Student: This site mixes acidic side chains with a histidine and a few greasy residues. How can a binder cover the nonpolar parts without burying polar groups that have no partner?

Tutor: That is the problem posed by our target, a transcriptional regulator with an XRE-family helix-turn-helix domain, from Streptosporangiaceae. All structures and binding changes here are computed, and none is confirmed by experiment.

Student: The binder is a nanobody, numbered sequentially along its chain rather than by an antibody scheme.

Target sequence: MTTRQVVAPGRLNQNPKAVRRQRLIAGLSQKALAEKAGVSANHMCNIERGHRSASVEMLHRIATALECDIEGLLAE

Starting binder: DVQLVESGGGLVQPGGSLRLSCAASESFFSGKSAAWYRQGPGEQRELVAVIISSGRTYYADSVKGRFTISRDNAKNMVYLLMSNLRPEDTAVYYCNRNEQPPWGQGTQVTVSS

Where do they meet?

Tutor: The binder's Ser33 in CDR1 and Ser53 in CDR2 hydrogen-bond to the target's acidic patch, Asp69 and Glu71. Framework Leu47 and CDR2 Tyr58 rest on target Val56, while CDR3 reaches target His60 and Cys68. Every replacement is in the binder, and each variant is compared with its parent, the best design so far.

Student: Would the Asn98→Ala variant bind better or worse than the starting design?

Tutor: Neither; it is predicted to be about the same, so the parent stays. In CDR3, Asn98 hydrogen-bonds to the backbone of target Cys68 and lies against Asp69. Alanine makes no lasting contact, which suggests those interactions contribute little.

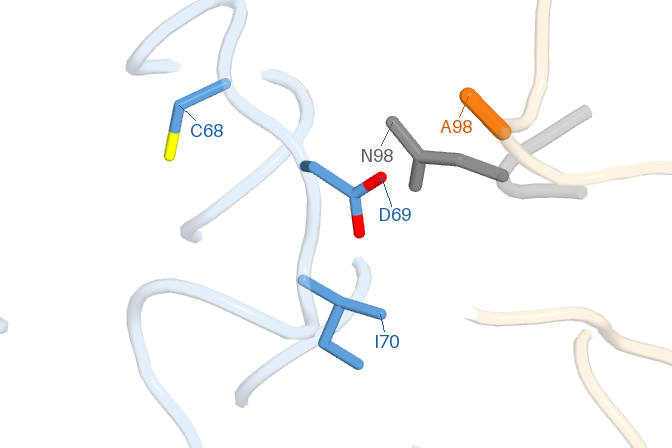
Asn98→Ala near target Cys68, Asp69 and Ile70, with the old side chain gray, the new one orange and target residues blue. Throughout, dashed lines are the polar contacts of just the one model drawn; only those that persist from model to model count as bonds in the text.

Student: Good or bad for binding: Glu99→Leu, also in CDR3?

Tutor: Good, by prediction, and this becomes the parent. Glutamate hydrogen-bonds to target His60; leucine packs against His60 and Thr64, and its backbone bonds to Thr64. The binder shifts, letting its framework Tyr37 bond to His60 and moving Ser33's backbone bond from Glu71 to Asp69. A nonpolar side chain plausibly suits this helix face and removes a negative charge from beside an acidic surface.

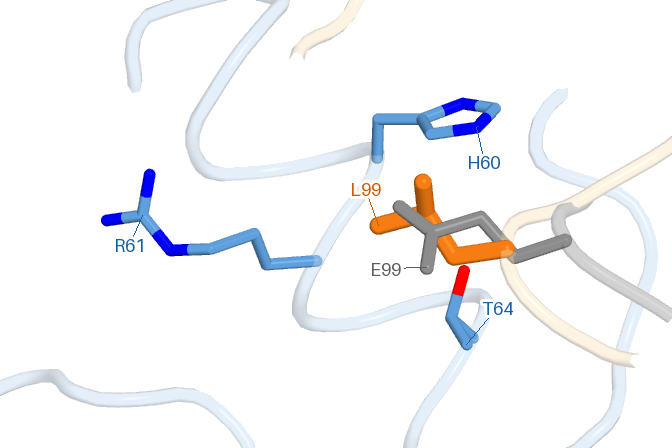
Glu99→Leu with target His60, Arg61 and Thr64.

Student: Is Lys32→Asn + Leu99→Asn a gain, a loss or neutral?

Tutor: A predicted loss. CDR1 position 32 only grazes the target either way. Asn99 still meets target His60 but lets go of Thr64, and as the binder shifts, its Tyr37 loses the bond to His60. An amide may cover this surface poorly, though either replacement could be responsible.

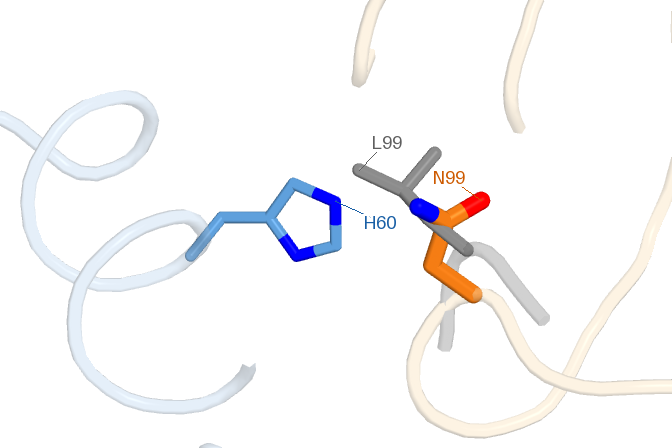
Leu99→Asn with target His60.

Student: Does Ser33→Leu + Asn98→Arg strengthen or weaken the complex?

Tutor: It weakens the modelled complex. Arg98 forms a salt bridge with target Asp69, but Leu33 gives up both of serine's hydrogen bonds to that residue and leans on Glu71. The binder moves, again breaking its Tyr37 bond to His60. A new salt bridge need not pay for what is lost around it.

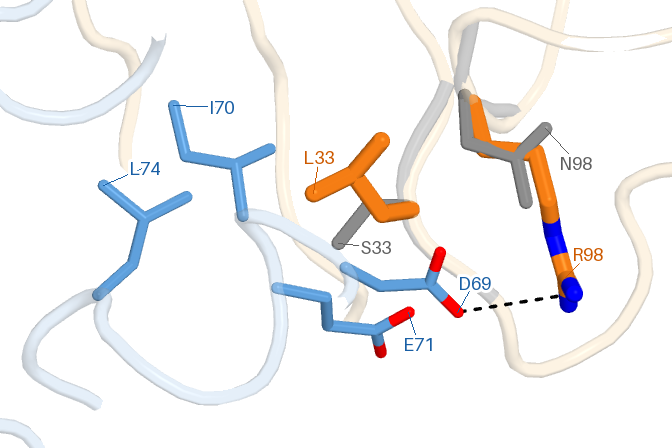
Ser33→Leu + Asn98→Arg with target Asp69, Ile70, Glu71 and Leu74.

Student: Quick check on Ile52→Gly + Asn98→Asp: gain, loss or wash?

Tutor: A computed loss. Ile52 in CDR2 covers target Glu71 and Leu74, whereas glycine hardly reaches Glu71, although binder Ser54 gains a bond to it. Asp98, like asparagine, only brushes His60 and Thr64. Lost packing, or an extra acid facing an acidic site, could explain it.

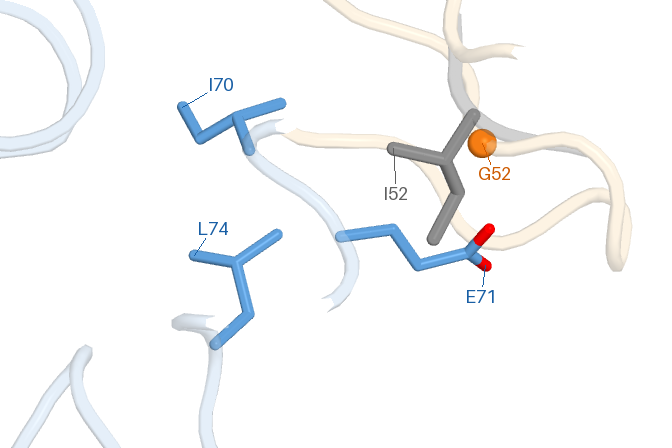
Ile52→Gly with target Ile70, Glu71 and Leu74.

Student: Would Ser33→Phe + Tyr58→Ser bind better or worse than the parent?

Tutor: Far worse, the prediction says, with no reliable binding arrangement. In the parent, Ser33 bonds to target Asp69 and Tyr58 covers Val56 and Leu74. A ring may crowd the first spot while serine leaves the second bare.

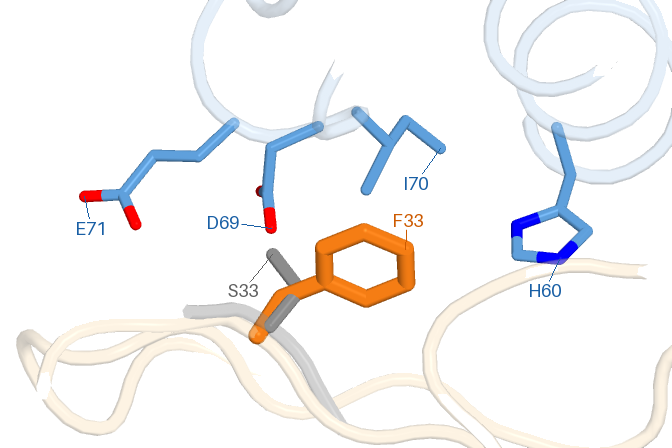
Ser33→Phe laid onto the parent's pose, with target His60, Asp69, Ile70 and Glu71.

Student: Is Lys32→Asn alone good or bad?

Tutor: Bad, as modelled. Both residues just skim target Asp69, yet binder Leu47 loses contact with Glu57, and binder Gln100 with Thr64. Lysine's charge may help near the acidic patch without a direct bond. This also means Asn99 cannot take all the blame for the earlier pair.

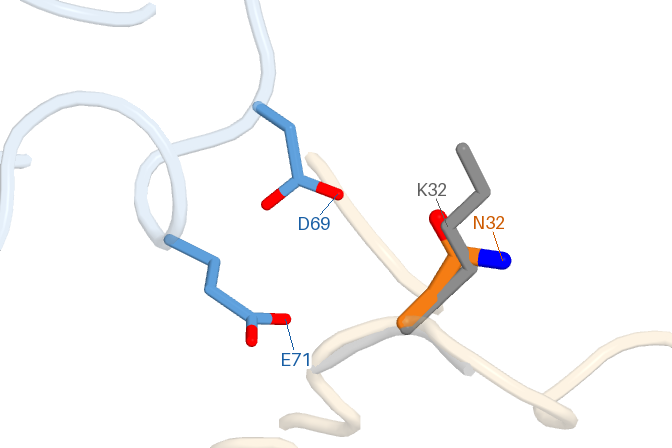
Lys32→Asn with target Asp69 and Glu71.

Student: How would you label Ser33→Gly + Ile52→Val: gain, loss or neutral?

Tutor: A loss, computationally. Valine keeps isoleucine's contacts with target Glu71 and Leu74. Glycine loses the bonds to Asp69, its backbone bonding to Glu71 instead, and the binder shifts. The missing hydroxyl is the likelier cause, though it is not isolated here.

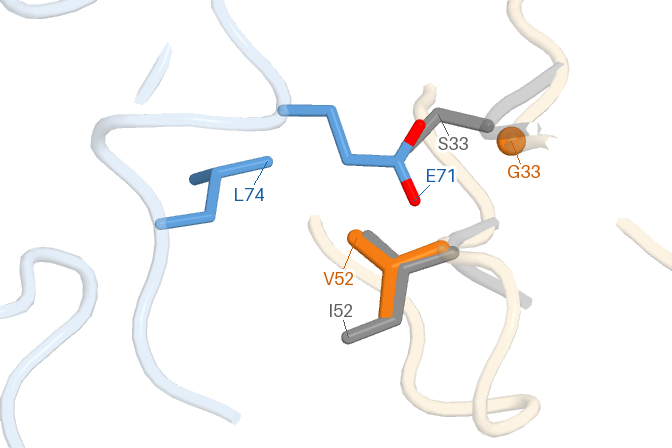
Ser33→Gly + Ile52→Val with target Glu71 and Leu74.

Student: Does Ser33→Ala + Gln100→Asp make the complex stronger or weaker?

Tutor: Weaker, by prediction. Alanine also trades target Asp69 for Glu71. In CDR3, Asp100 drops glutamine's contact with Thr64 and adds a negative charge. Either change could matter.

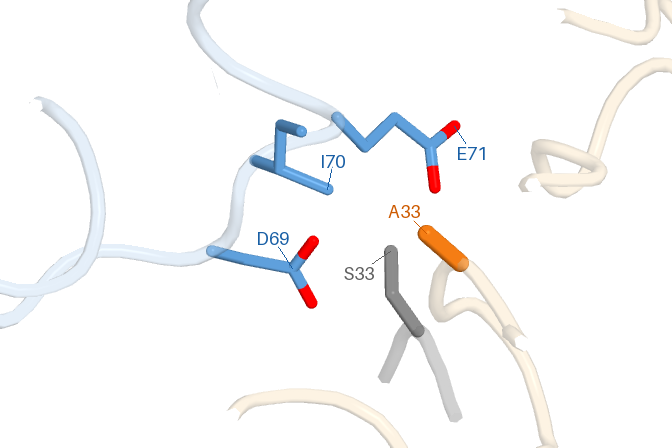
Ser33→Ala with target Asp69, Ile70 and Glu71.

Student: And Tyr58→Leu: gain, loss or wash?

Tutor: A predicted gain, making this the new parent. Both side chains sit against target Val56 and Leu74, so the contacts alone don't explain it. Leucine may simply fit these aliphatic residues more snugly than a phenol ring.

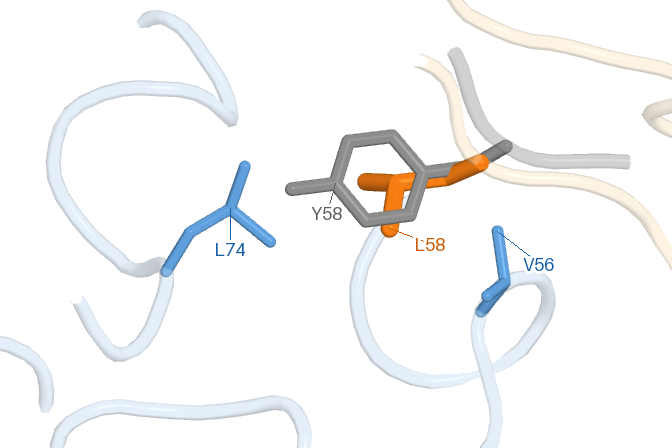
Tyr58→Leu with target Val56 and Leu74.

Student: Would Ser33→Lys bind better or worse?

Tutor: Far worse, as computed, and no convincing complex emerges. Lysine looks like a natural partner for target Asp69, but serine bonds to it through both side chain and backbone. That close approach probably leaves no room for a long side chain.

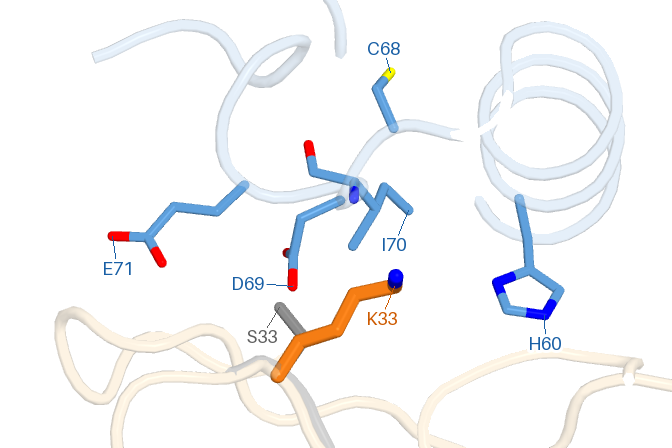
Ser33→Lys laid onto the parent's pose, with target His60, Cys68, Asp69, Ile70 and Glu71.

Student: Good or bad: Lys32→Asn + Ser33→Ala?

Tutor: Very bad in the prediction, with the binder's placement uncertain. The pair removes both the positive charge near target Asp69 and the hydroxyl bonded to it. Crowding is unlikely with alanine, so CDR1 seems to need its polar chemistry too.

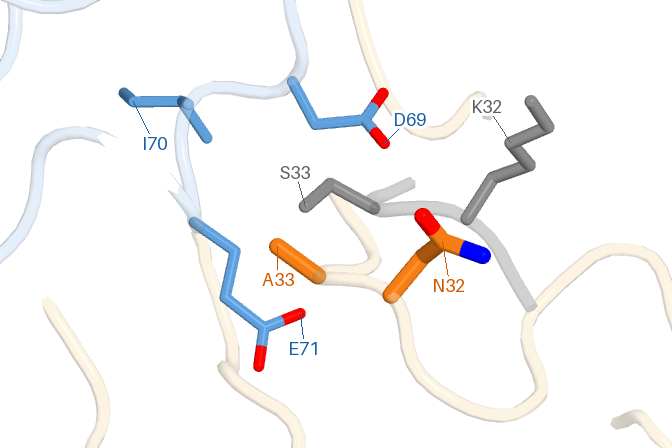
Lys32→Asn + Ser33→Ala with target Asp69, Ile70 and Glu71.

Student: Is Ile52→Tyr + Arg56→Leu in CDR2 a gain, a loss or neutral?

Tutor: A large predicted loss, again without a trustworthy structure. Tyrosine may be too big for isoleucine's place against target Glu71 and Leu74, and leucine cannot reproduce the hydrogen bond from binder Arg56 to the backbone of target Ala75. The pair doesn't tell us which matters more.

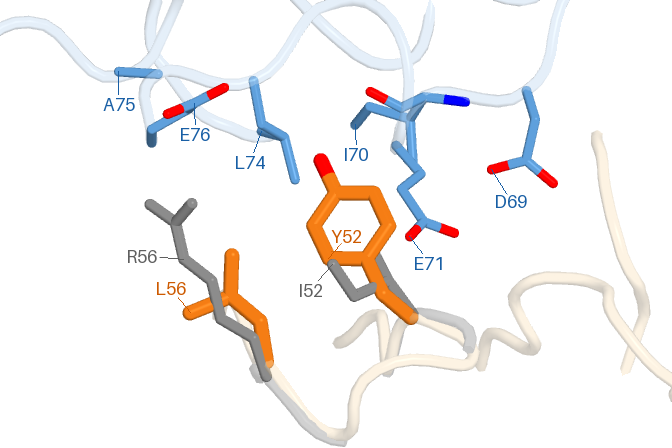
Ile52→Tyr + Arg56→Leu laid onto the parent's pose, with target Asp69, Ile70, Glu71, Leu74, Ala75 and Glu76.

Student: Does Ser33→Arg strengthen or weaken the complex?

Tutor: It is predicted to weaken it greatly, leaving no dependable binding mode. As with lysine, the charge complements target Asp69, but the bulk probably prevents the close fit that serine makes.

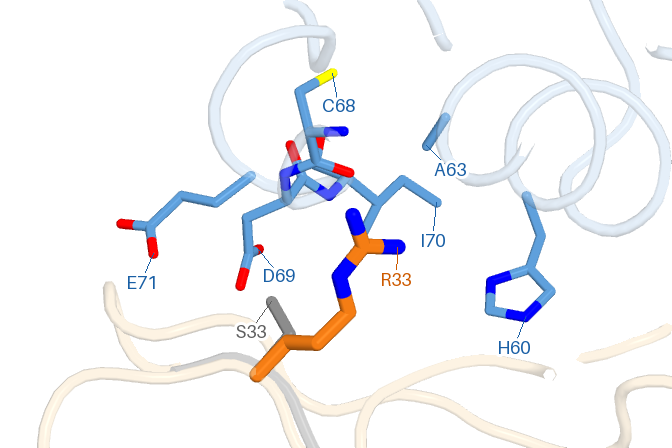
Ser33→Arg laid onto the parent's pose, with target His60, Ala63, Cys68, Asp69, Ile70 and Glu71.

Student: Gain, loss or wash for Ile52→Thr + Tyr59→Phe?

Tutor: A computed gain, and both replacements enter the parent. Threonine gives up target Leu74 but keeps touching Glu71 and adds a hydrogen bond to it. Binder Ser54 also bonds to Glu71, and Arg56 settles against Leu74. CDR2 position 59 scarcely meets target Val56 with either ring. A branched side chain bearing a hydroxyl seems suited to the glutamate, though the two changes come together.

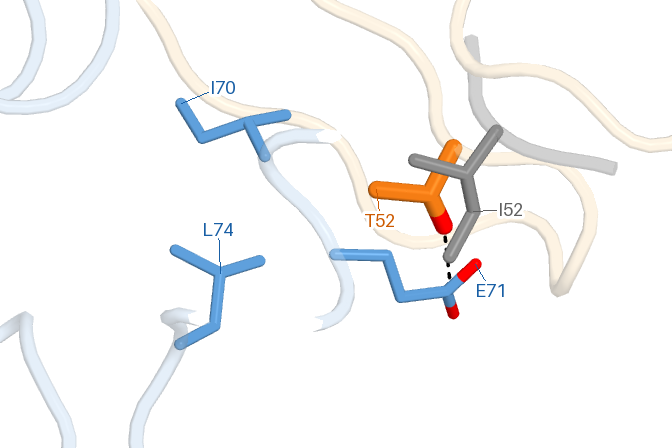
Ile52→Thr with target Ile70, Glu71 and Leu74.

Student: Would Arg56→Met bind better or worse than this parent?

Tutor: Far worse, by prediction. Methionine preserves the packing against target Leu74 but loses the bond to the Ala75 backbone. Arginine's charged, hydrogen-donating tip therefore seems important, which also fits the earlier pair containing Leu56.

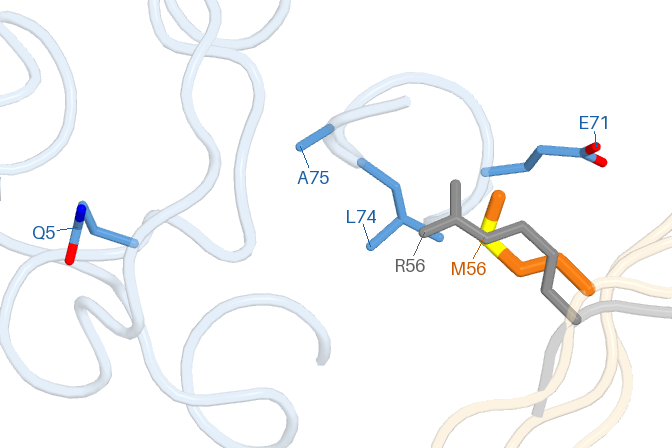
Arg56→Met with target Gln5, Glu71, Leu74 and Ala75.

Student: Is Asn98→Ala + Gln100→Pro good or bad for binding?

Tutor: Good, as modelled, and both are carried forward. Asn98 only brushes target His60 and Thr64, whereas Ala98 bonds to His60 through its backbone. Proline gives up glutamine's contact with Thr64 and grazes His60. Binder Leu99 leaves His60 and reaches Glu67 and Cys68, while Val50 meets target Val56, though some contacts with Glu57 go. Proline may reshape CDR3 helpfully, but Ala98 was neutral only in a different parent, so neither earns sole credit.

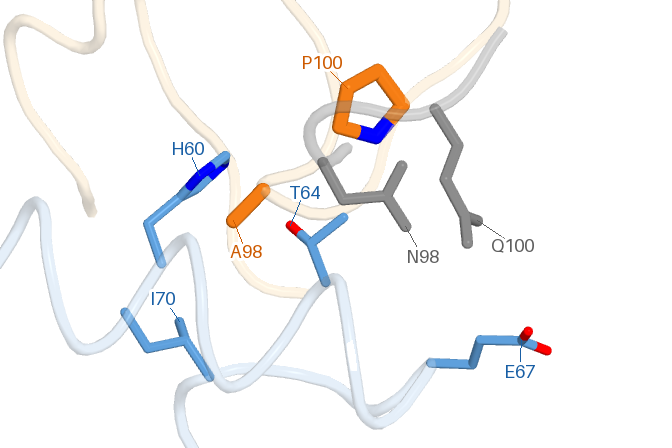
Asn98→Ala + Gln100→Pro with target His60, Thr64, Glu67 and Ile70.

Student: Gain, loss or neutral for Leu99→Met?

Tutor: Neutral, by prediction, so leucine stays. Methionine keeps target Glu67 and Cys68 while losing Thr64. This spot appears to accept either nonpolar shape.

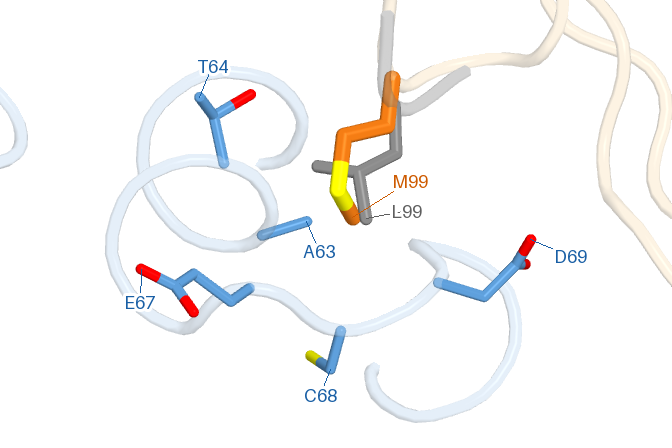
Leu99→Met with target Ala63, Thr64, Glu67, Cys68 and Asp69.

Student: Does Thr57→Ala + Phe59→Tyr strengthen or weaken the complex?

Tutor: It is predicted to do neither, and the parent stands. CDR2 position 57 has no persistent target contact either way, and position 59 still only skims Val56. Restoring tyrosine at no apparent cost hints that Thr52 drove the earlier gain.

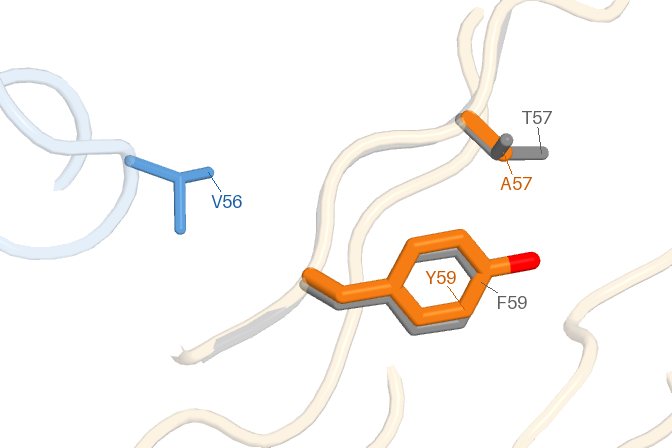
Thr57→Ala + Phe59→Tyr with target Val56.

Student: Which design is best overall?

Tutor: The one carrying Ile52→Thr + Tyr58→Leu + Tyr59→Phe + Asn98→Ala + Glu99→Leu + Gln100→Pro. It is predicted to bind far better than the start, with a confidently modelled interface.

Final binder: DVQLVESGGGLVQPGGSLRLSCAASESFFSGKSAAWYRQGPGEQRELVAVITSSGRTLFADSVKGRFTISRDNAKNMVYLLMSNLRPEDTAVYYCNRALPPPWGQGTQVTVSS

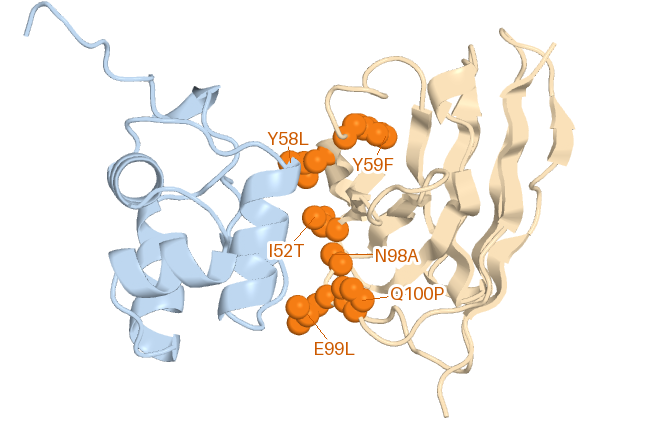
The whole final complex, with the target pale blue, the binder pale orange and side chains that differ from the start as orange spheres.

Student: So what does this target want from a binder?

Tutor: At the acidic patch, the predictions favor small hydroxyl side chains: Ser33 bonding to target Asp69, and Thr52, Ser53 and Ser54 gathered around Glu71. They favor positive residues at the edges, with Lys32 near Asp69 and Arg56 reaching the Ala75 backbone.

Elsewhere they favor aliphatic packing: binder Leu58 against target Val56 and Leu74, supported by Leu47 and Val50 on Val56, and leucine or methionine at 99 against Glu67 and Cys68. Target His60 takes hydrogen bonds from binder Tyr37 and the backbone of Ala98, which is favored together with Pro100.

They argue against stripping the charge from binder position 32 or 56, against glutamate at 99, and above all against replacing Ser33. Even a complementary charge is disfavored there, probably because it cannot fit.